Exploring a minibinder's interface with an endospore appendage protein

The target is an endospore appendages core domain-containing protein: MACNCSVTALTCCPDESNNFVQDKVCNPWSSSEASTFTVYGNNINQNIVGTGYLTYDVGPGVSPANAITVNVLDSGGGIIQTFTVTEGMSVAFTFRRFDVIQIVTPATPVGTYQGEFCITTRYVMS

The starting design is a 72-residue minibinder: GKRRVKLYMYDEDDDFPDYNSIEFEFPDEALEEIIDPLKSIEKNLGVDLSDFIEKFEESDGEEYTYNFKKKR

Computed backbone of the complex, before any changes:
Amino acid sequence: MACNCSVTALTCCPDESNNFVQDKVCNPWSSSEASTFTVYGNNINQNIVGTGYLTYDVGPGVSPANAITVNVLDSGGGIIQTFTVTEGMSVAFTFRRFDVIQIVTPATPVGTYQGEFCITTRYVMS
Amino acid sequence: GKRRVKLYMYDEDDDFPDYNSIEFEFPDEALEEIIDPLKSIEKNLGVDLSDFIEKFEESDGEEYTYNFKKKR
Repeated sequence: MACNCSVTALTCCPDESNNFVQDKVCNPWSSSEASTFTVYGNNINQNIVGTGYLTYDVGPGVSPANAITVNVLDSGGGIIQTFTVTEGMSVAFTFRRFDVIQIVTPATPVGTYQGEFCITTRYVMS
Repeated sequence: GKRRVKLYMYDEDDDFPDYNSIEFEFPDEALEEIIDPLKSIEKNLGVDLSDFIEKFEESDGEEYTYNFKKKR
């Protein structure tokens, strides 16, 4: 019995399973100029499910003129979902069959936009 | 103090677990700022969220969940 529940959140007694892979990515995001940039990119041949959150912590100017846009795209560049986030909000999400998550910062007001992005993805490997 | 707005989006022909979800969390002071995100979603999905927005504005800042089905 080598399983101690003192450490990992993932498993105490791992069972071999070849069906699912889970990846977690957490990074702060920041931009100081108008841009569209990728916070998550999936090199896929598989359907994935992603659960995570995005926060918009600090932006220049005043809301809602400083809102950012989040784009969730499929492998063909099709829009699965797009929505705005205003400063001070956080968004938890679950999306399926996506390839890219992007943040779009506006050209004005000028200044630094900052937040955090975390996602846990699951996909099947056989 | 916090409010949550949770949207579930699923296709009626593709049953559970075939859904996407978005949950916004914000302080009570930012109540009016959620309208823009909701309108963005309404425009992008081609759905009418006016009933939901009306109900949300009438709430006392509790968590509010709205489910809508894509019938086509």

The site consists mostly of strands, running from target I80 to R97, with S63 in a nearby loop. The binder's second strand pairs with the target, backbone to backbone, at S90, A92 and T94. Side chains from that strand and the binder's first helix rest against the target's hydrophobic F83, M89, V91 and F95. All structures and outcomes here come from computation, not measurement.

Does binding survive P37R intact?

Result: No, it is predicted to weaken. In the binder's helix, P37 rests against target T84 and M89. A long, charged arginine may fit poorly there, but the variant cannot be placed reliably enough to tell. The starting design remains the current lead.

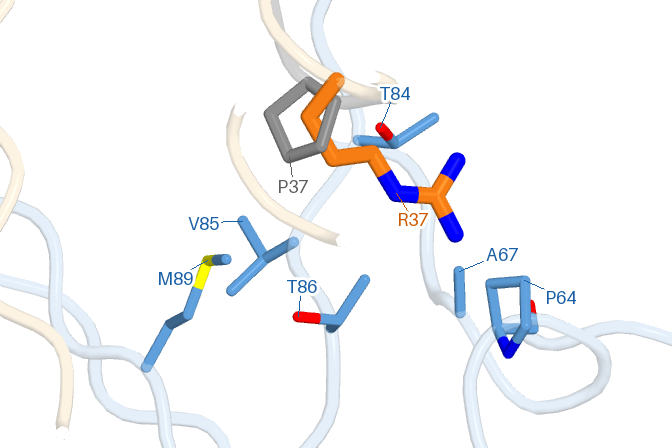
P37R overlaid on the earlier pose, with the old side chain gray, the new one orange and target residues, including T84 and M89, blue. In every panel, a dashed line is a polar contact in that particular model; the discussion ignores those that don't recur across predictions.

Is the F24Y variant a stronger binder?

Result: Yes, it is predicted to be stronger, and it becomes the current lead. On the binder's second strand, F24 lies against target F83 and V91. Tyrosine keeps the V91 contact and adds a hydrogen bond to the backbone of target T84. That bond probably outweighs what is lost, including binder P37's packing and binder N44's hydrogen bond to target Q81.

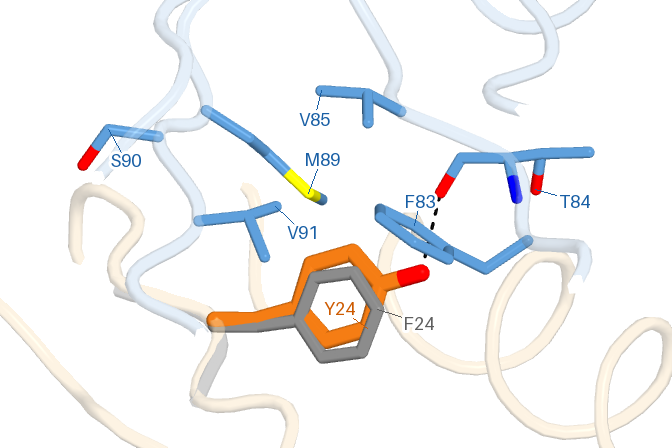
F24Y beside target F83, T84 and V91.

Say we engineer M9Y into the binder. Gain, loss, or no real change?

Result: A predicted gain. On the binder's first strand, M9 only grazes target Q81. Tyrosine both packs against it and hydrogen-bonds to it, suggesting that a ring with a polar tip suits this amide. Binder I22 loses its own contact with Q81, but M9Y is carried forward.

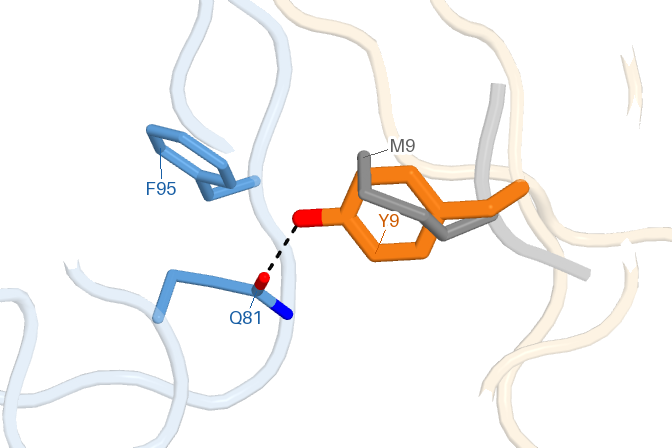
M9Y near target Q81 and F95.

What is the verdict on S40E: tighter, looser, or the same binding?

Result: About the same, as modelled. S40, in the binder's helix, now only brushes target T84, and glutamate finds no lasting partner. The current lead stands.

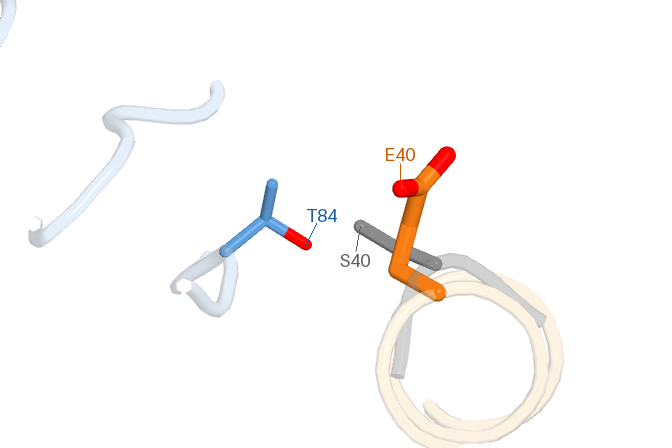
S40E with target T84.

Does binding survive E33M/P37I intact?

Result: No, it is expected to weaken. In the binder's helix, E33M trades a hydrogen bond with target S63 for packing against S63 and T86. P37I turns glancing contacts into packing against target T84 and M89. The lost bond may matter more than the added packing, though this variant alone cannot separate the changes. Neither is kept.

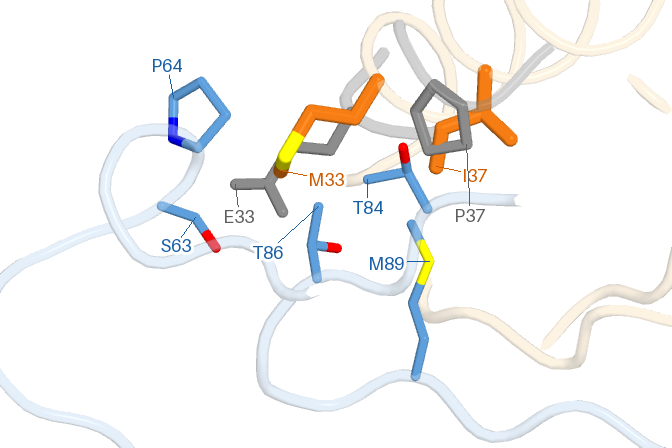
E33M/P37I alongside target S63, T84, T86 and M89.

Is the N20E/I34E variant a stronger binder?

Result: No, it is predicted to be far weaker. Binder N20, on the second strand, touches target F95 and hydrogen-bonds to the backbone of R96, while I34, in the binder's helix, leans on target M89. The variant has no dependable pose. Placing charges against hydrophobic residues is plausibly costly, but either change could be responsible.

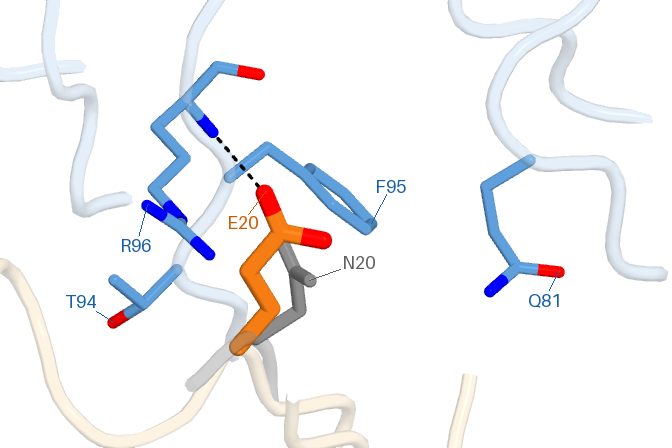
N20E near target F95 and R96.

Say we introduce E23M. Gain, loss, or no real change?

Result: A computed loss. This second-strand position keeps its backbone hydrogen bond with target A92, and methionine even adds packing there. The contacts do not explain the decline, and the binder retains E23.

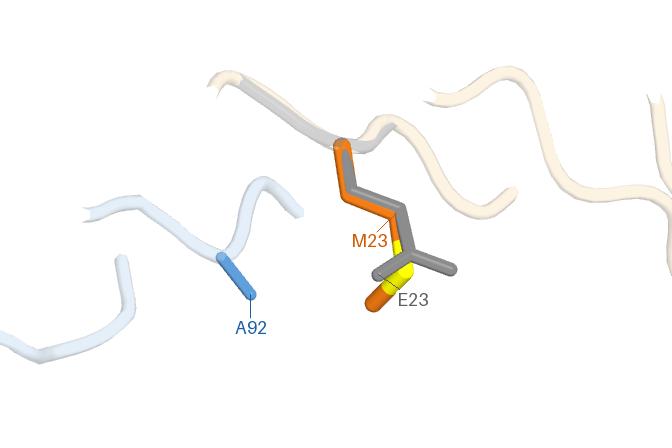
E23M next to target A92.

What is the verdict on Y9T/I34W: tighter, looser, or the same?

Result: Far looser in the prediction, with no trustworthy pose. Threonine is probably too short to reach target Q81 as binder Y9 does, and tryptophan may be too bulky where binder I34 meets target M89. Their separate effects are unknown.

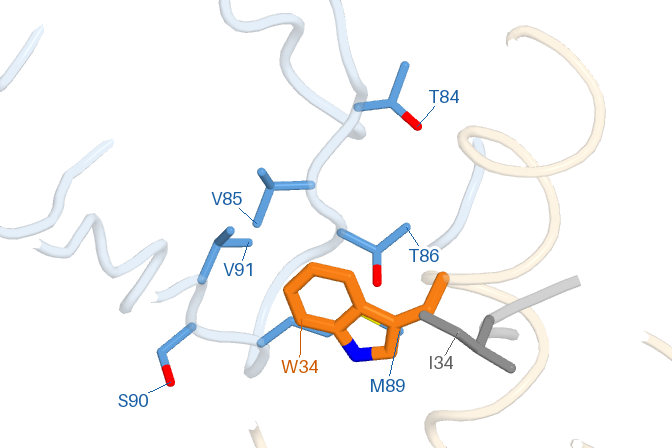
I34W overlaid on the earlier pose, near target T86, M89 and V91.

Does binding survive S40E/L45N intact?

Result: Yes, and it is predicted to improve, so both changes join the current lead. In the binder's helix, L45 hardly reaches target Q81, whereas asparagine hydrogen-bonds to it. E40, like the serine before it, merely skims target T84. Because S40E alone makes little difference, L45N is the likely source of the gain. Nearby, binder I22 replaces Y9 in packing against target Q81, and binder E23 settles against target A92.

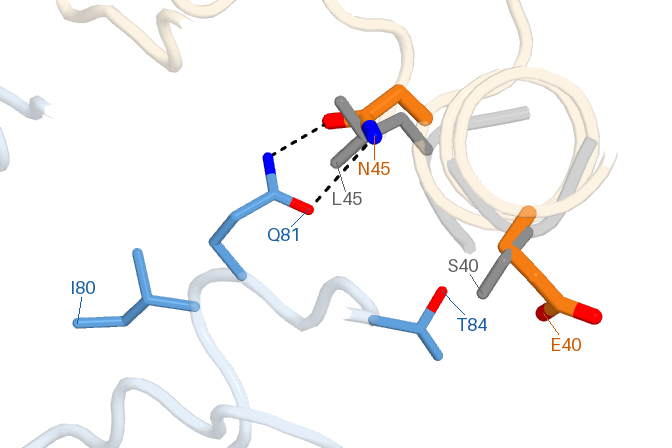
S40E/L45N with target I80, Q81 and T84.

Is the Y9M/I22L variant a stronger binder?

Result: No, it is modelled as weaker. Y9M removes a hydrogen bond to target Q81. On the binder's second strand, I22L keeps contact with target F83 and F95 but exchanges Q81 for V91. Both changes loosen the hold on Q81, which may explain the loss.

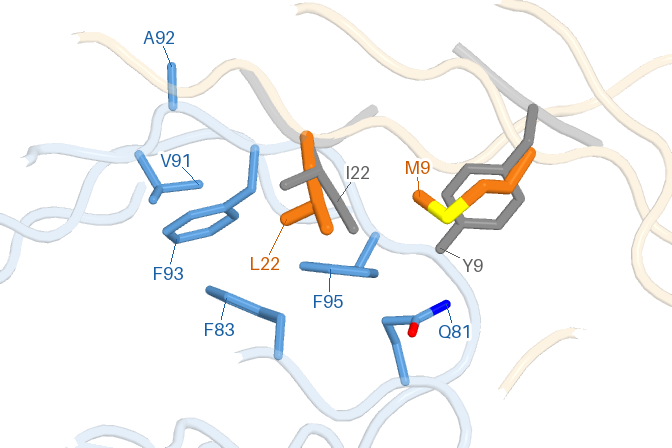
Y9M/I22L among target Q81, F83, V91 and F95.

Say we build in I34F. Gain, loss, or no real change?

Result: A large predicted loss. Phenylalanine meets target M89 just as isoleucine does, and binder N20 gains packing against target F95, so the contacts offer no clear cause. The larger, flat ring may fit poorly at this helix position.

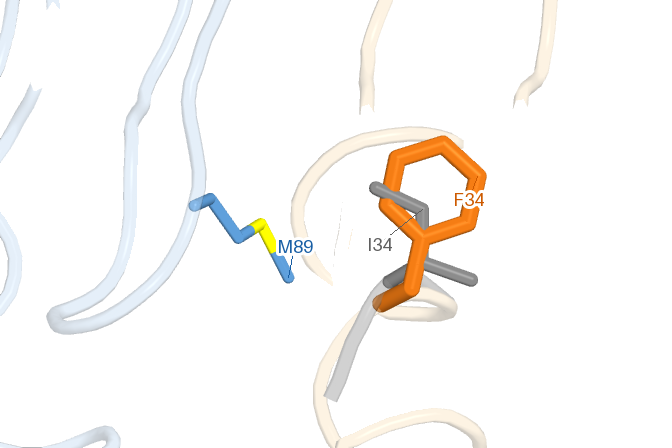
I34F beside target M89.

What is the verdict on P37I: tighter, looser, or the same?

Result: About the same, by prediction. Isoleucine packs against target T84 and M89, where proline only brushes T84 and T86. Binder E33 also gains contact with target P64, while binder E23 loses its packing against target A92. The extra contact brings no clear benefit, so P37 stays.

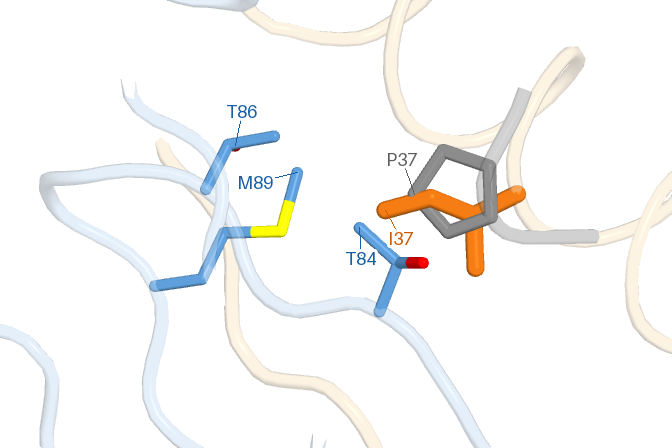
P37I near target T84, T86 and M89.

Does binding survive D14E intact?

Result: Yes, it is predicted to be essentially intact. D14, in a binder loop, forms a salt bridge with target R97 that the longer glutamate does not maintain. This particular bridge therefore seems dispensable. The current lead keeps D14.

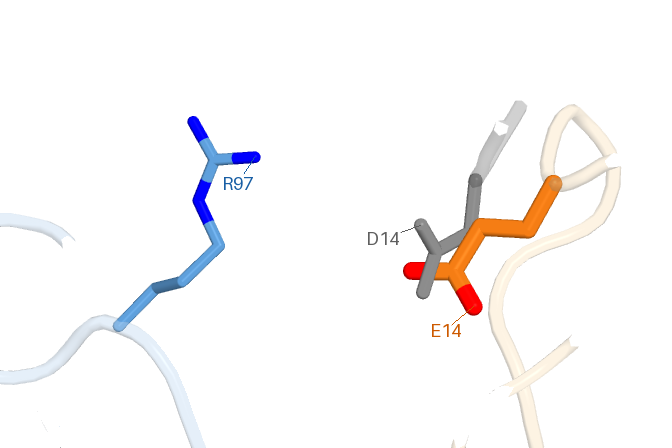
D14E with target R97.

Is the Y66L variant a stronger binder?

Result: No, it is expected to bind about as well. Neither tyrosine nor leucine at this position on the binder's third strand touches the target consistently, which probably explains the indifference. The change is not kept.

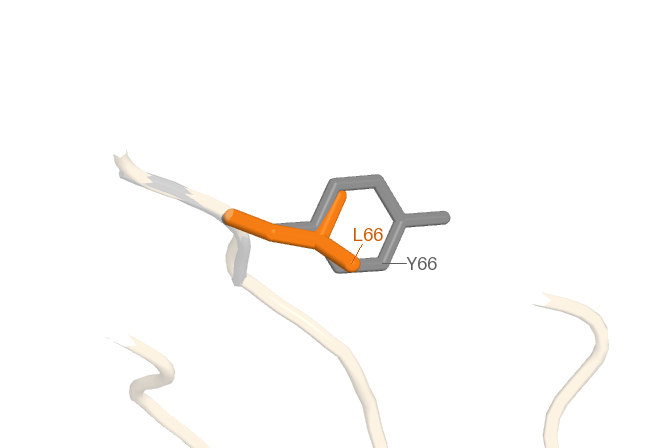
Y66L, with no target residue close enough to draw.

Say we make Y9Q. Gain, loss, or no real change?

Result: A predicted loss. Glutamine can form hydrogen bonds, yet here it only grazes target Q81, perhaps because it is shorter and more flexible than tyrosine. Hydrogen bonds from binder Y19 to target R96 and from binder K70 to the backbone of target I80 also disappear.

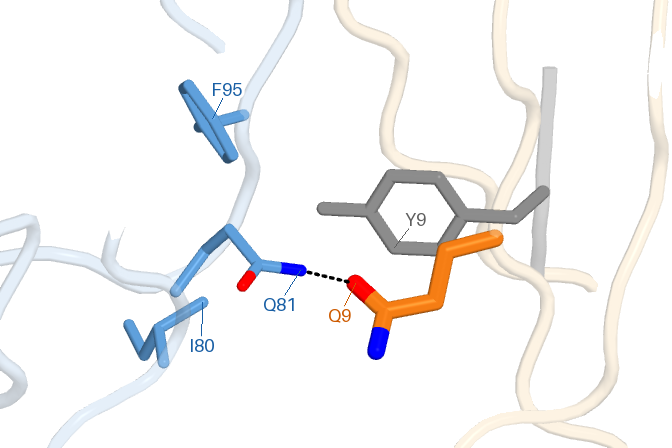
Y9Q near target I80, Q81 and F95.

What is the verdict on F26Y/I41K: tighter, looser, or the same?

Result: Far looser, as computed. F26, on the binder's second strand, sits against target M89, and I41, in its helix, lightly touches target F83. Both changes add polarity beside hydrophobic residues, which may be the problem, but the variant has no reliable pose and neither change is tested alone.

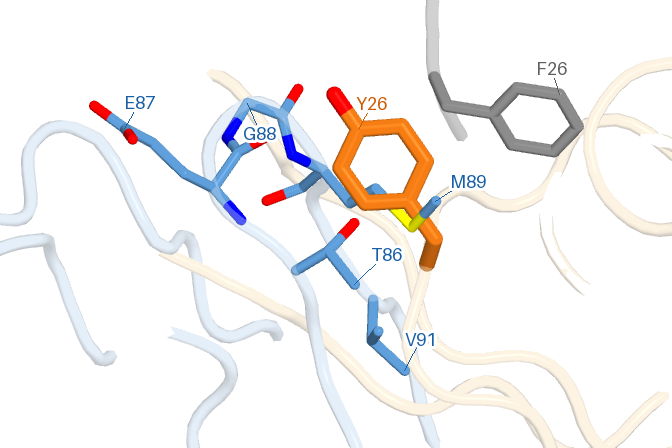
F26Y overlaid on the earlier pose, near target E87, G88 and M89.

Does binding survive Y9F intact?

Result: No, it is predicted to weaken greatly. Phenylalanine keeps the ring but lacks the hydroxyl, and the hydrogen bond to target Q81 gives way to a faint contact. Packing also shifts at binder N20 and E23, but the missing hydroxyl is the simplest explanation.

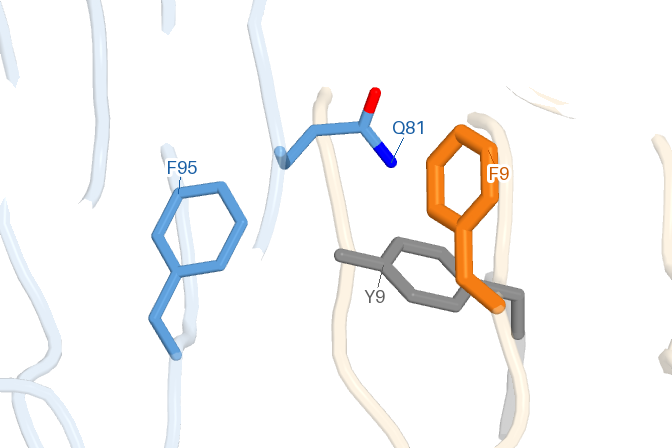
Y9F beside target Q81 and F95.

The best design overall carries M9Y/F24Y/S40E/L45N. It has a confidently modelled interface and is predicted to bind far better than the start: GKRRVKLYYYDEDDDFPDYNSIEYEFPDEALEEIIDPLKEIEKNNGVDLSDFIEKFEESDGEEYTYNFKKKR

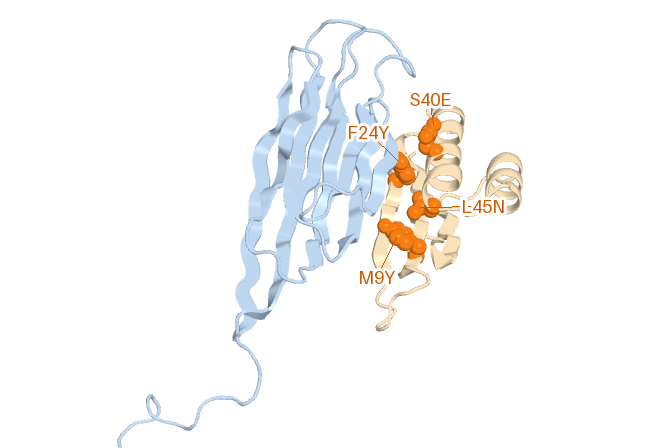
The final complex, with the target pale blue, the binder pale orange and the side chains that differ from the start as orange spheres.

The predictions favor a binder that pairs its second strand with target S90, A92 and T94, then adds well-placed side-chain hydrogen bonds. Binder Y24 reaches the backbone of target T84, while binder Y9 and N45 both engage target Q81. Position 9 appears to need tyrosine's reach and hydroxyl together, since methionine, glutamine and phenylalanine all fare worse.

Around these bonds, the favored design keeps hydrophobic side chains on hydrophobic surface, with binder I22 against target F83 and F95, and binder F26 and I34 against target M89. Binder E33 hydrogen-bonds to target S63, and binder N20 to the backbone of target R96. The binder's acidic D11, D14 and D18 face target R96 and R97, although the D14 bridge seems optional.

The predictions argue against an aromatic ring at binder position 34, arginine at 37 and methionine at 23. Less certainly, because the evidence comes from paired changes, they also discourage new charge or polarity beside the target's hydrophobic residues. Extra packing alone does not reliably help, whereas every predicted gain comes with a new hydrogen bond to the target.